A phenylalanine, sitting just after a proline on a loop, marked one edge of the site on our target, a DUF374 domain-containing protein from a Marinimicrobia bacterium. The site also took in the largely hydrophobic N-terminal helix and several lysines.

The target had this sequence: MVKIKSYFLFILFFLIEKTCKWSFFGREVFEKAVSSKKPVLVCAWHGYFIFPLMFFKKNFTNINVVSSNHKDSMILGSVLKKYGFLLIKGSSSRGGKNVIKEMIRLYKRSQSVIVVTNDGPKGPPRIAKSGSLVLAKKLGAKIIFISGSSSSFKKLKTWDSFILPLPFSKNSVYFEEIDVSCNMPEKEFSNSISLKMNRIQNKIDRNSF

We began from this three-helix, 65-residue minibinder: MSEEEEERLEREILEAFEELAAEYDERGISFKKMFEGDPTDEEREDFVDFVDGLIEIYDRVDALD

A model of the two together, with the target as the first chain:
Amino acid sequence: MVKIKSYFLFILFFLIEKTCKWSFFGREVFEKAVSSKKPVLVCAWHGYFIFPLMFFKKNFTNINVVSSNHKDSMILGSVLKKYGFLLIKGSSSRGGKNVIKEMIRLYKRSQSVIVVTNDGPKGPPRIAKSGSLVLAKKLGAKIIFISGSSSSFKKLKTWDSFILPLPFSKNSVYFEEIDVSCNMPEKEFSNSISLKMNRIQNKIDRNSF
Amino acid sequence: MSEEEEERLEREILEAFEELAAEYDERGISFKKMFEGDPTDEEREDFVDFVDGLIEIYDRVDALD
């Protein structure tokens, strides 16, 4: 089932890529973060991942994406592999430590961009998990939220209500830096980031189409 | 789900996709025109209907898992 779902999803993403119109607003925020020589963590909601995916697919190679071994993540992960993304995977149900170690290794070896879906693999939707965010704060990383909106779309009947733009739709991708200068306990930190990401997303949803 | 049940379901899904693709192909609309050309409003609507059909198949498959 994972294999056939992955092929269908890849076909859908390909048709969307080839027929939709894409506009990128604030991409200089991301470009400046990369130029800073600091680690870069790209944050996204799982249900909005089509937007950062299309930005990276069109403009970059060898982007590192955190993925899990859960069935729900393996479908998207398989599609991302077909697009040439590099997956950082947990090796078990306790694989969060392996992911963190791999992220540290990548950031030390080179100035790397790592992408996470902060509410994945199981949700709840639009509530960020803390592991990668805490690491990014400790390393002084730039945190960039990438999301967007579509003039015409369907939502899949998945836990995250994954957005699929329809062919010939207009799609806007937005880039925002998340300020992490505030001192607070680790569990409150991830909730604070969730609130900031959700405020940005709500503004995007209200001001678009 | 058994291996045999999974294979049967995969065949049914592929058959549904093939039927949908054949229906679209009978309309005579090229994918190249959709990707690189200037399709008419009717041709665009037909292609959206095709993609809607693919999404429906995906949702049905996902519901079975």
């Amino acid at each position: 089932m994972v294999k056939i779902k992955s092929y269908f999803l890849f076909i859908l993403f390909f048709l969307i890529e080839k027929t939709c119109k894409w506009s990128f607003f604030g991409r200089e925020v991301f470009e400046k973060a990369v130029s800073s020589k600091k680690p870069v963590l790209v944050c996204a909601w799982h249900g909005y991942f089509i937007f950062p995916l299309m930005f990276f697919k069109k403009n970059f190679t060898n982007i590192n994406v955190v993925s899990s071994n859960h069935k729900d993540s393996m479908i998207l992960g398989s599609v991302l592999k077909k697009y040439g993304f590099l997956l950082i995977k947990g090796s078990s149900s306790r694989g969060g430590k392996n992911v963190i170690k791999e992220m540290i290794r990548l950031y030390k070896r080179s100035q790397s961009v790592i992408v996470v879906t902060n509410d994945g693999p199981k949700g709840p939707p639009r509530i960020a998990k803390s592991g990668s965010l805490v690491l990014a704060k400790k390393l002084g990383a730039k945190i960039i939220f990438i999301s967007g909106s579509s003039s015409s779309f369907k939502k899949l009947k998945t836990w995250d209500s994954f957005i699929l733009p329809l062919p010939f739709s207009k799609n806007s991708v937005y880039f925002e830096e998340i300020d992490v200068s505030c001192n607070m306990p680790e569990k409150e930190f991830s909730n604070s980031i969730s609130l900031k990401m959700n405020r940005i997303q709500n503004k995007i949803d209200r001001n678009s189409f | 789900m058994s291996e045999e049940e999974e294979e049967r379901l995969e065949r049914e899904i592929l058959e549904a996709f093939e039927e949908l693709a054949a229906e679209y192909d009978e309309r005579g609309i090229s994918f190249k025109k959709m990707f690189e050309g200037d399709p008419t409003d009717e041709e665009r609507e037909d292609f959206v209907d095709f993609v809607d059909g693919l999404i429906e198949i995906y949702d049905r498959v996902d519901a079975l898992d």

Every structure was computed, and whether a substitution strengthened, weakened or preserved binding was also decided by computation, without measurement. Each mutant was made from, and compared with, the best binder so far, which I'll call the working design.

For F47E, the predicted outcome was a large loss of affinity. Phe47, on the binder's third helix, had rested against the target's Leu15, Thr19, Pro167 and Phe168. Glutamate left no reliable pose, probably because this greasy patch could not accommodate a charge.

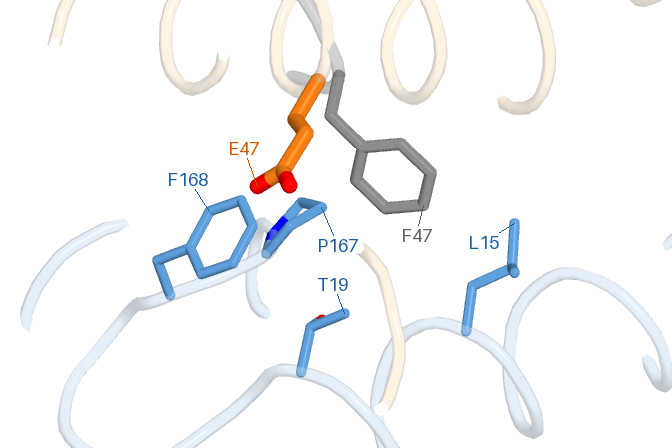
F47E (old side chain gray, new orange) is laid onto the earlier pose beside target Leu15, Thr19, Pro167 and Phe168 (blue). Each close-up shows one of several predicted models, with close polar atoms joined by dashes; some don't hold up in repeat predictions, and the text doesn't count them.

I13W+R44L sent predicted binding sharply down. The binder's Ile13 had touched target Met1, Ile4 and Phe8, and its Arg44 had lain against target Phe168. The mutant could not be placed convincingly. Tryptophan may have been too bulky, but either substitution could have been responsible.

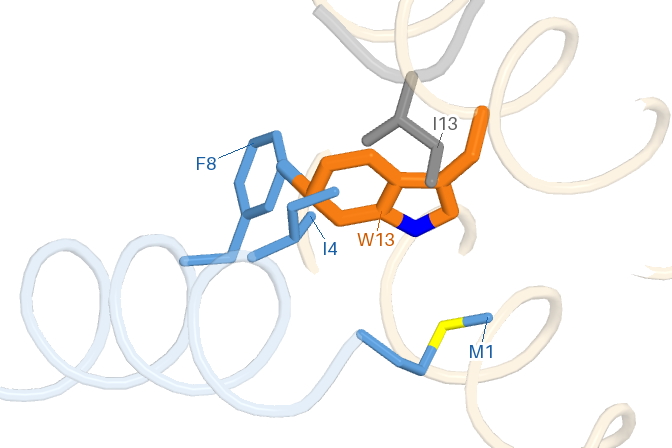
I13W is shown with target Met1, Ile4 and Phe8.

The computed call for E4D+A22D was essentially no change. Neither first-helix position touched the target consistently, before or after, and we kept the starting sequence.

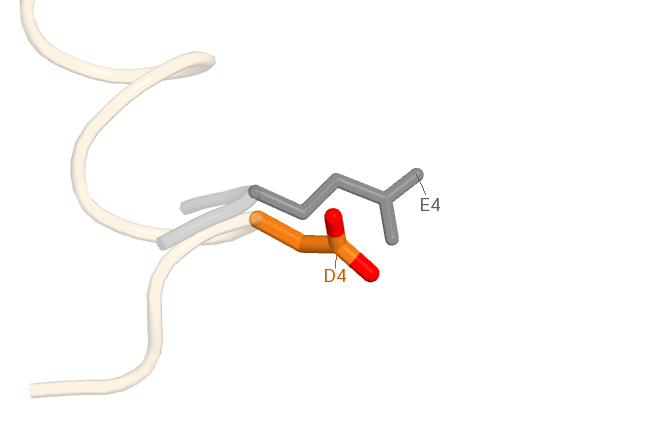
E4D is shown with no target residue near enough to draw.

L14E+A22D+F47D, by our prediction, weakened binding greatly, leaving no trustworthy pose. The binder's Leu14 had covered target Ile4, so two hydrophobic contact residues became acids together. They were likelier culprits than the previously tolerated A22D.

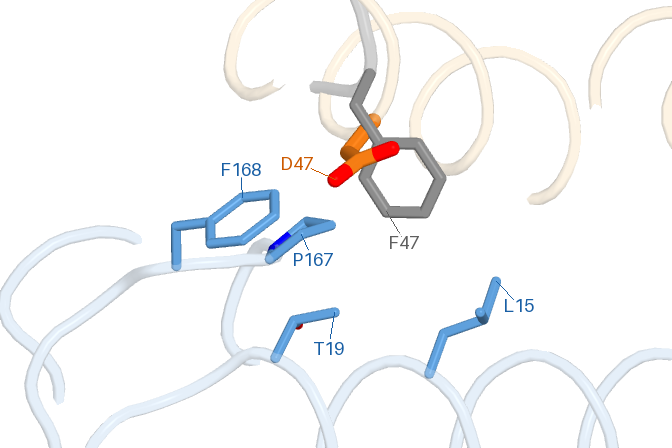
F47D is shown with target Leu15, Thr19, Pro167 and Phe168.

Against the same baseline, D46L+E56D raised predicted affinity. On the binder's third helix, Leu46 stayed clear of the target, while Asp56 formed a salt bridge to target Lys154 that the longer glutamate had not held. That pairing may have helped, though it was not tested alone. This became the working design.

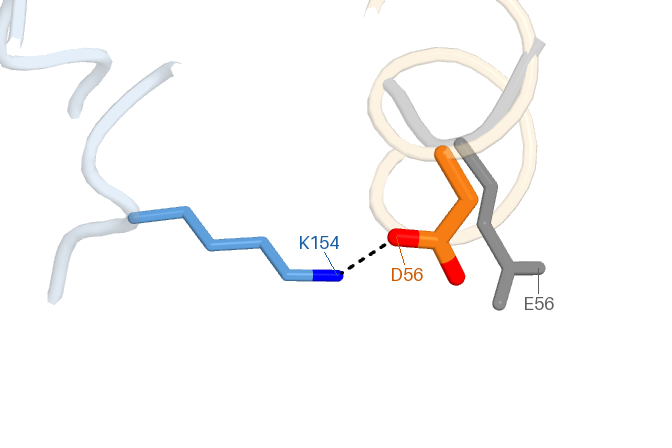
E56D is shown with target Lys154.

I13G+I57L appeared to improve modelled binding, and we carried it forward. The binder's Gly13 only grazed target Ile4 and Phe8, its Leu57 kept isoleucine's contact with Phe8, and its Phe17 gained target Ile11. Removing a side chain perhaps let the helices settle differently, but the contacts offered no clear explanation.

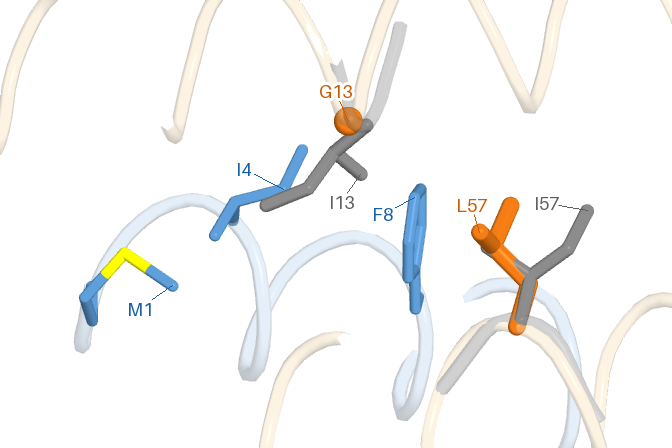
I13G and I57L are shown with target Met1, Ile4 and Phe8.

For F47A+V51Q, the prediction was a steep drop in affinity. The binder's Ala47 retained target Pro167 and Phe168 but could not reach Leu15. Its Gln51 kept valine's contact with Pro167, added Leu164 and Leu166, and hydrogen-bonded to the backbone of Pro165. Those additions apparently did not offset thinner hydrophobic packing.

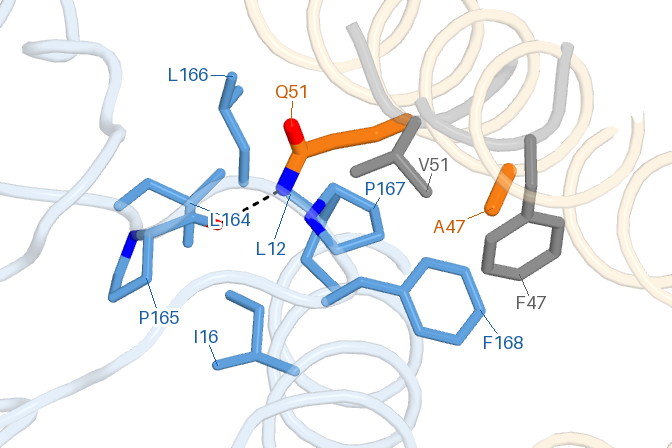
F47A and V51Q are shown with target residues including Leu164, Pro165, Pro167 and Phe168.

L9P took predicted binding down. The binder's Leu9 had touched target Met1, and proline did not. Binder Glu6 also lost its hydrogen bond to the backbone of that methionine. Proline lacks an amide hydrogen, so it plausibly disturbed the first helix.

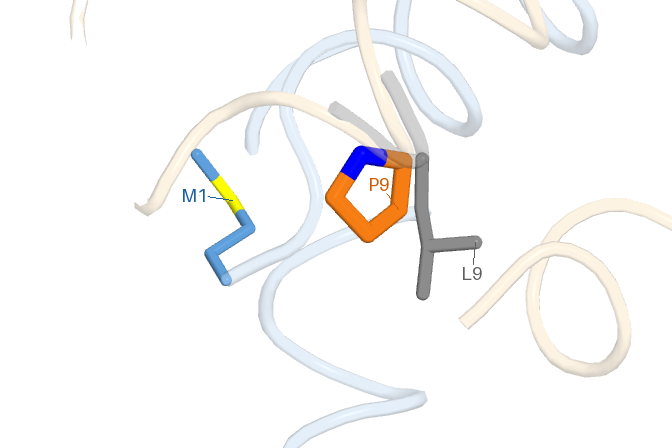
L9P is shown with target Met1.

The computed verdict on R44E+Y58L was a large loss. The binder's Glu44 still touched target Phe168, though an acid generally suits an aromatic face less than arginine does. Its Leu58 kept target Lys5, Phe8 and Leu156, but lost tyrosine's reach to Leu9. Both could have contributed.

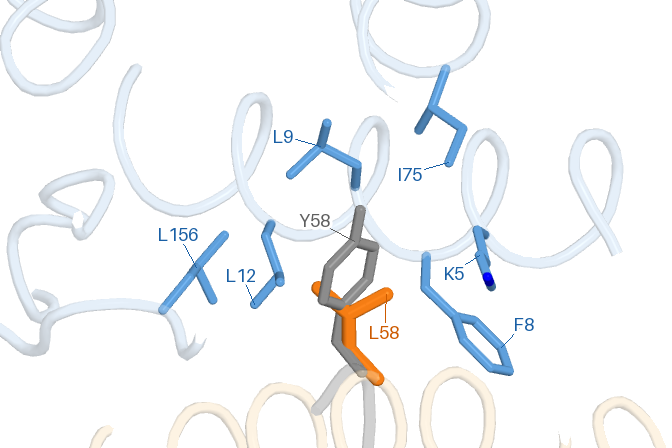
Y58L is shown with target residues including Lys5, Phe8, Leu9 and Leu156.

Y58T+D65E was expected to weaken binding. The smaller Thr58 lost target Leu9 and Leu156, again suggesting that this binder position needed a large side chain. However, the binder's terminal Glu65 also gave up aspartate's salt bridges to target Lys5 and Lys71.

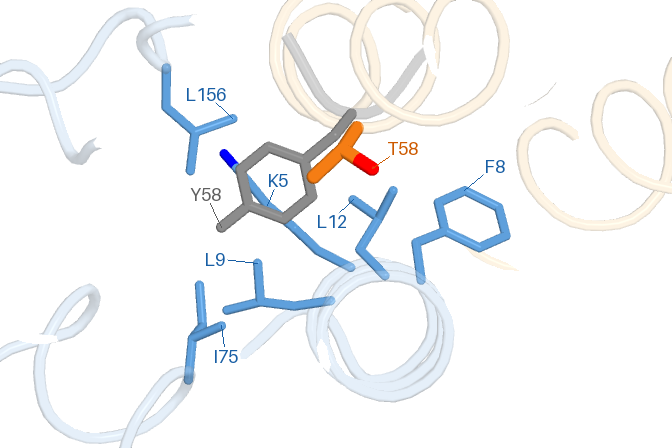
Y58T is shown with target residues including Lys5, Phe8, Leu9 and Leu156.

Relative to the working design, F47Y+L57I kept predicted affinity about level. The binder's Tyr47 held target Phe168 but lost Leu15 and Pro167, while its Ile57 still met Phe8. New contacts from binder Glu10 to target Val2 and Lys3 may have compensated. We adopted neither substitution.

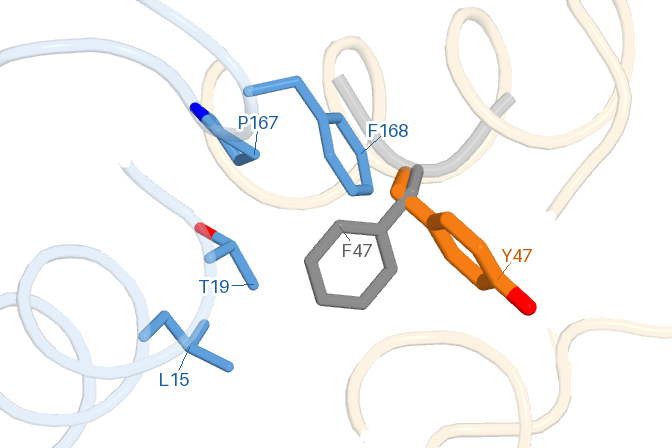
F47Y is shown with target Leu15, Thr19, Pro167 and Phe168.

L14Y appeared to strengthen binding in the model. On the binder's first helix, tyrosine met the same target residues as leucine, Ile4 and Tyr7, and its broad ring presumably covered them better. Here the gain belonged to a single substitution, and we kept it.

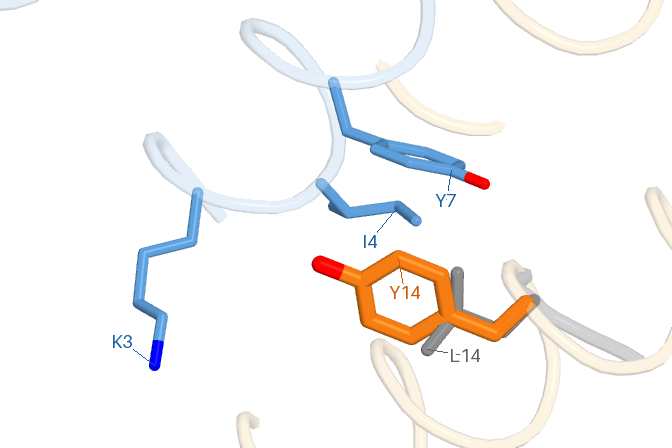
L14Y is shown with target Lys3, Ile4 and Tyr7.

For E43D+D52K, the predicted result was a gain of affinity. Binder position 43 stayed out of the interface. Binder position 52 traded a salt bridge with target Lys154 for contact with Leu166, presumably through lysine's hydrocarbon stem, so that bridge was apparently dispensable. Both substitutions joined the working design.

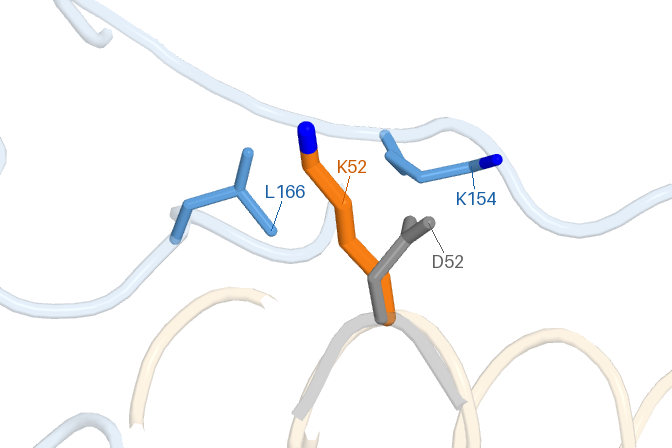
D52K is shown with target Lys154 and Leu166.

K52W+D62W brought predicted binding far down. The binder's Trp52 touched target Lys154 as well as Leu166, and its Trp62 reached Ile75 and Thr158 but forfeited aspartate's salt bridge to Lys5. The added bulk seemed a poor substitute for that charge pair, although the substitutions were never separated.

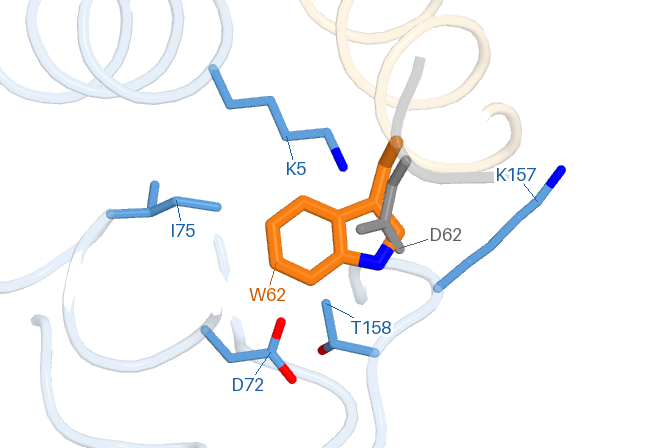
D62W is shown with target residues including Lys5, Ile75 and Thr158.

The computed call for L9Y+F17L+L54F was a heavy loss, and the pose shifted. The binder's Tyr9 left target Met1 for a patch including Phe10, Glu17 and Tyr83. Its Leu17 met target Phe14 and Leu15 instead of Tyr7, Phe8 and Ile11, while its Phe54 kept leucine's partners. Reshaping these hydrophobic positions together probably spoiled the original fit.

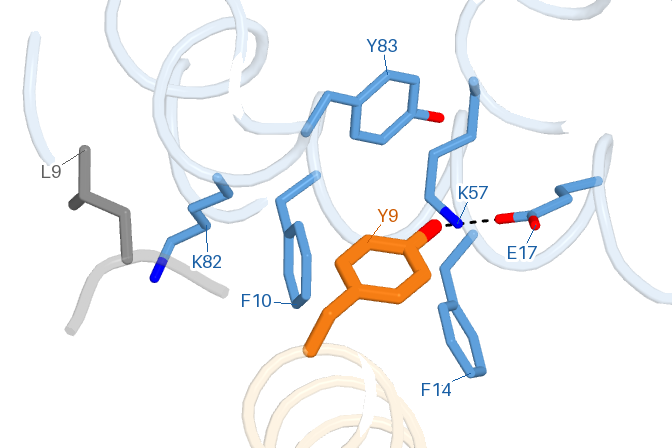
L9Y is shown, with the old binder laid onto the new pose, near target residues including Phe10, Phe14, Glu17 and Tyr83.

F47Y+D59L was expected to weaken binding severely. The binder's Tyr47 again retained only target Phe168. Its Leu59 stayed on target Leu156 but lost aspartate's hydrogen bond to the Lys157 backbone. Since tyrosine had been tolerated earlier, suspicion fell on D59L, though the surrounding sequence now differed.

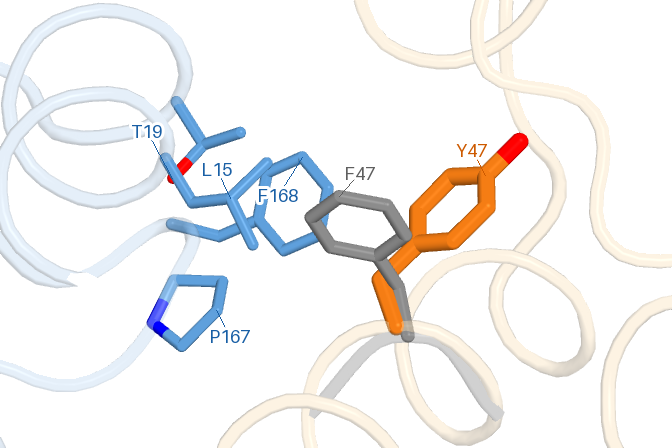
F47Y is shown with target Leu15, Thr19, Pro167 and Phe168.

Compared with the working design, E6R+P39M+F47L raised predicted affinity, and we adopted it. The binder's Arg6 lost glutamate's hydrogen bond and only brushed target Met1. Its Met39, on a loop, reached target Phe168, which proline had stopped touching. Its Leu47 kept target Leu15, Pro167 and Phe168 but released Thr19, while binder Met34 and Phe50 gained Leu15. Shared hydrophobic coverage may explain the gain.

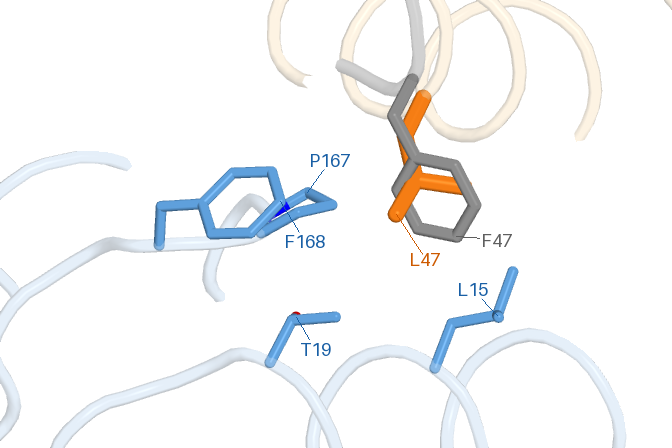
F47L is shown with target Leu15, Thr19, Pro167 and Phe168.

That mutant was the best overall, predicted to bind far better than the start, with a confidently modelled interface. It carried E6R+I13G+L14Y+P39M+E43D+D46L+F47L+D52K+E56D+I57L.

Its sequence was: MSEEERERLEREGYEAFEELAAEYDERGISFKKMFEGDMTDEDRELLVDFVKGLIDLYDRVDALD

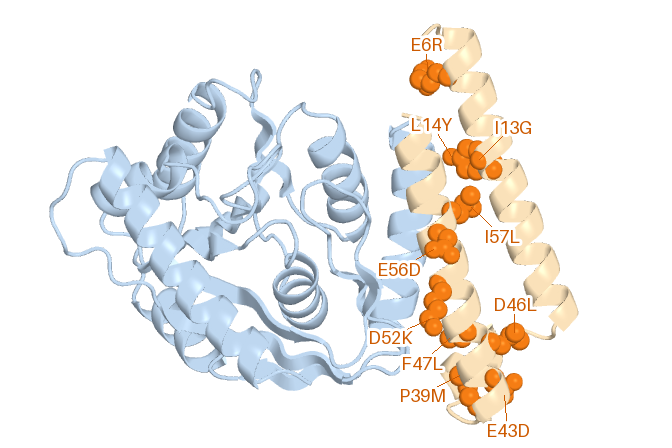
The final complex shows the target in pale blue and the binder in pale orange, with side chains that differ from the start as orange spheres.

So what did this target want? The predictions favored a continuous hydrophobic face with polar anchors at its edge. Along the target's first helix, the binder offered aromatics at 14 and 17 for Ile4, Tyr7 and Ile11, leucines at 54 and 57 for Phe8, and a large tyrosine at 58 reaching Leu9 and Leu156. Around target Leu15, Pro167 and Phe168, the predictions favored leucine or phenylalanine at binder position 47, supported by nonpolar residues at 34, 39, 48, 50 and 51. At the rim, they favored keeping binder Asp59 against the target's Lys157 backbone, and binder Asp62 and Asp65 against target Lys5.

They argued against proline at binder position 9 and an acid at 47. Less certainly, because these came in combinations, they disfavored alanine at 47, smaller residues at 58, tryptophan at 13, and trading the anchoring aspartates for hydrophobic bulk.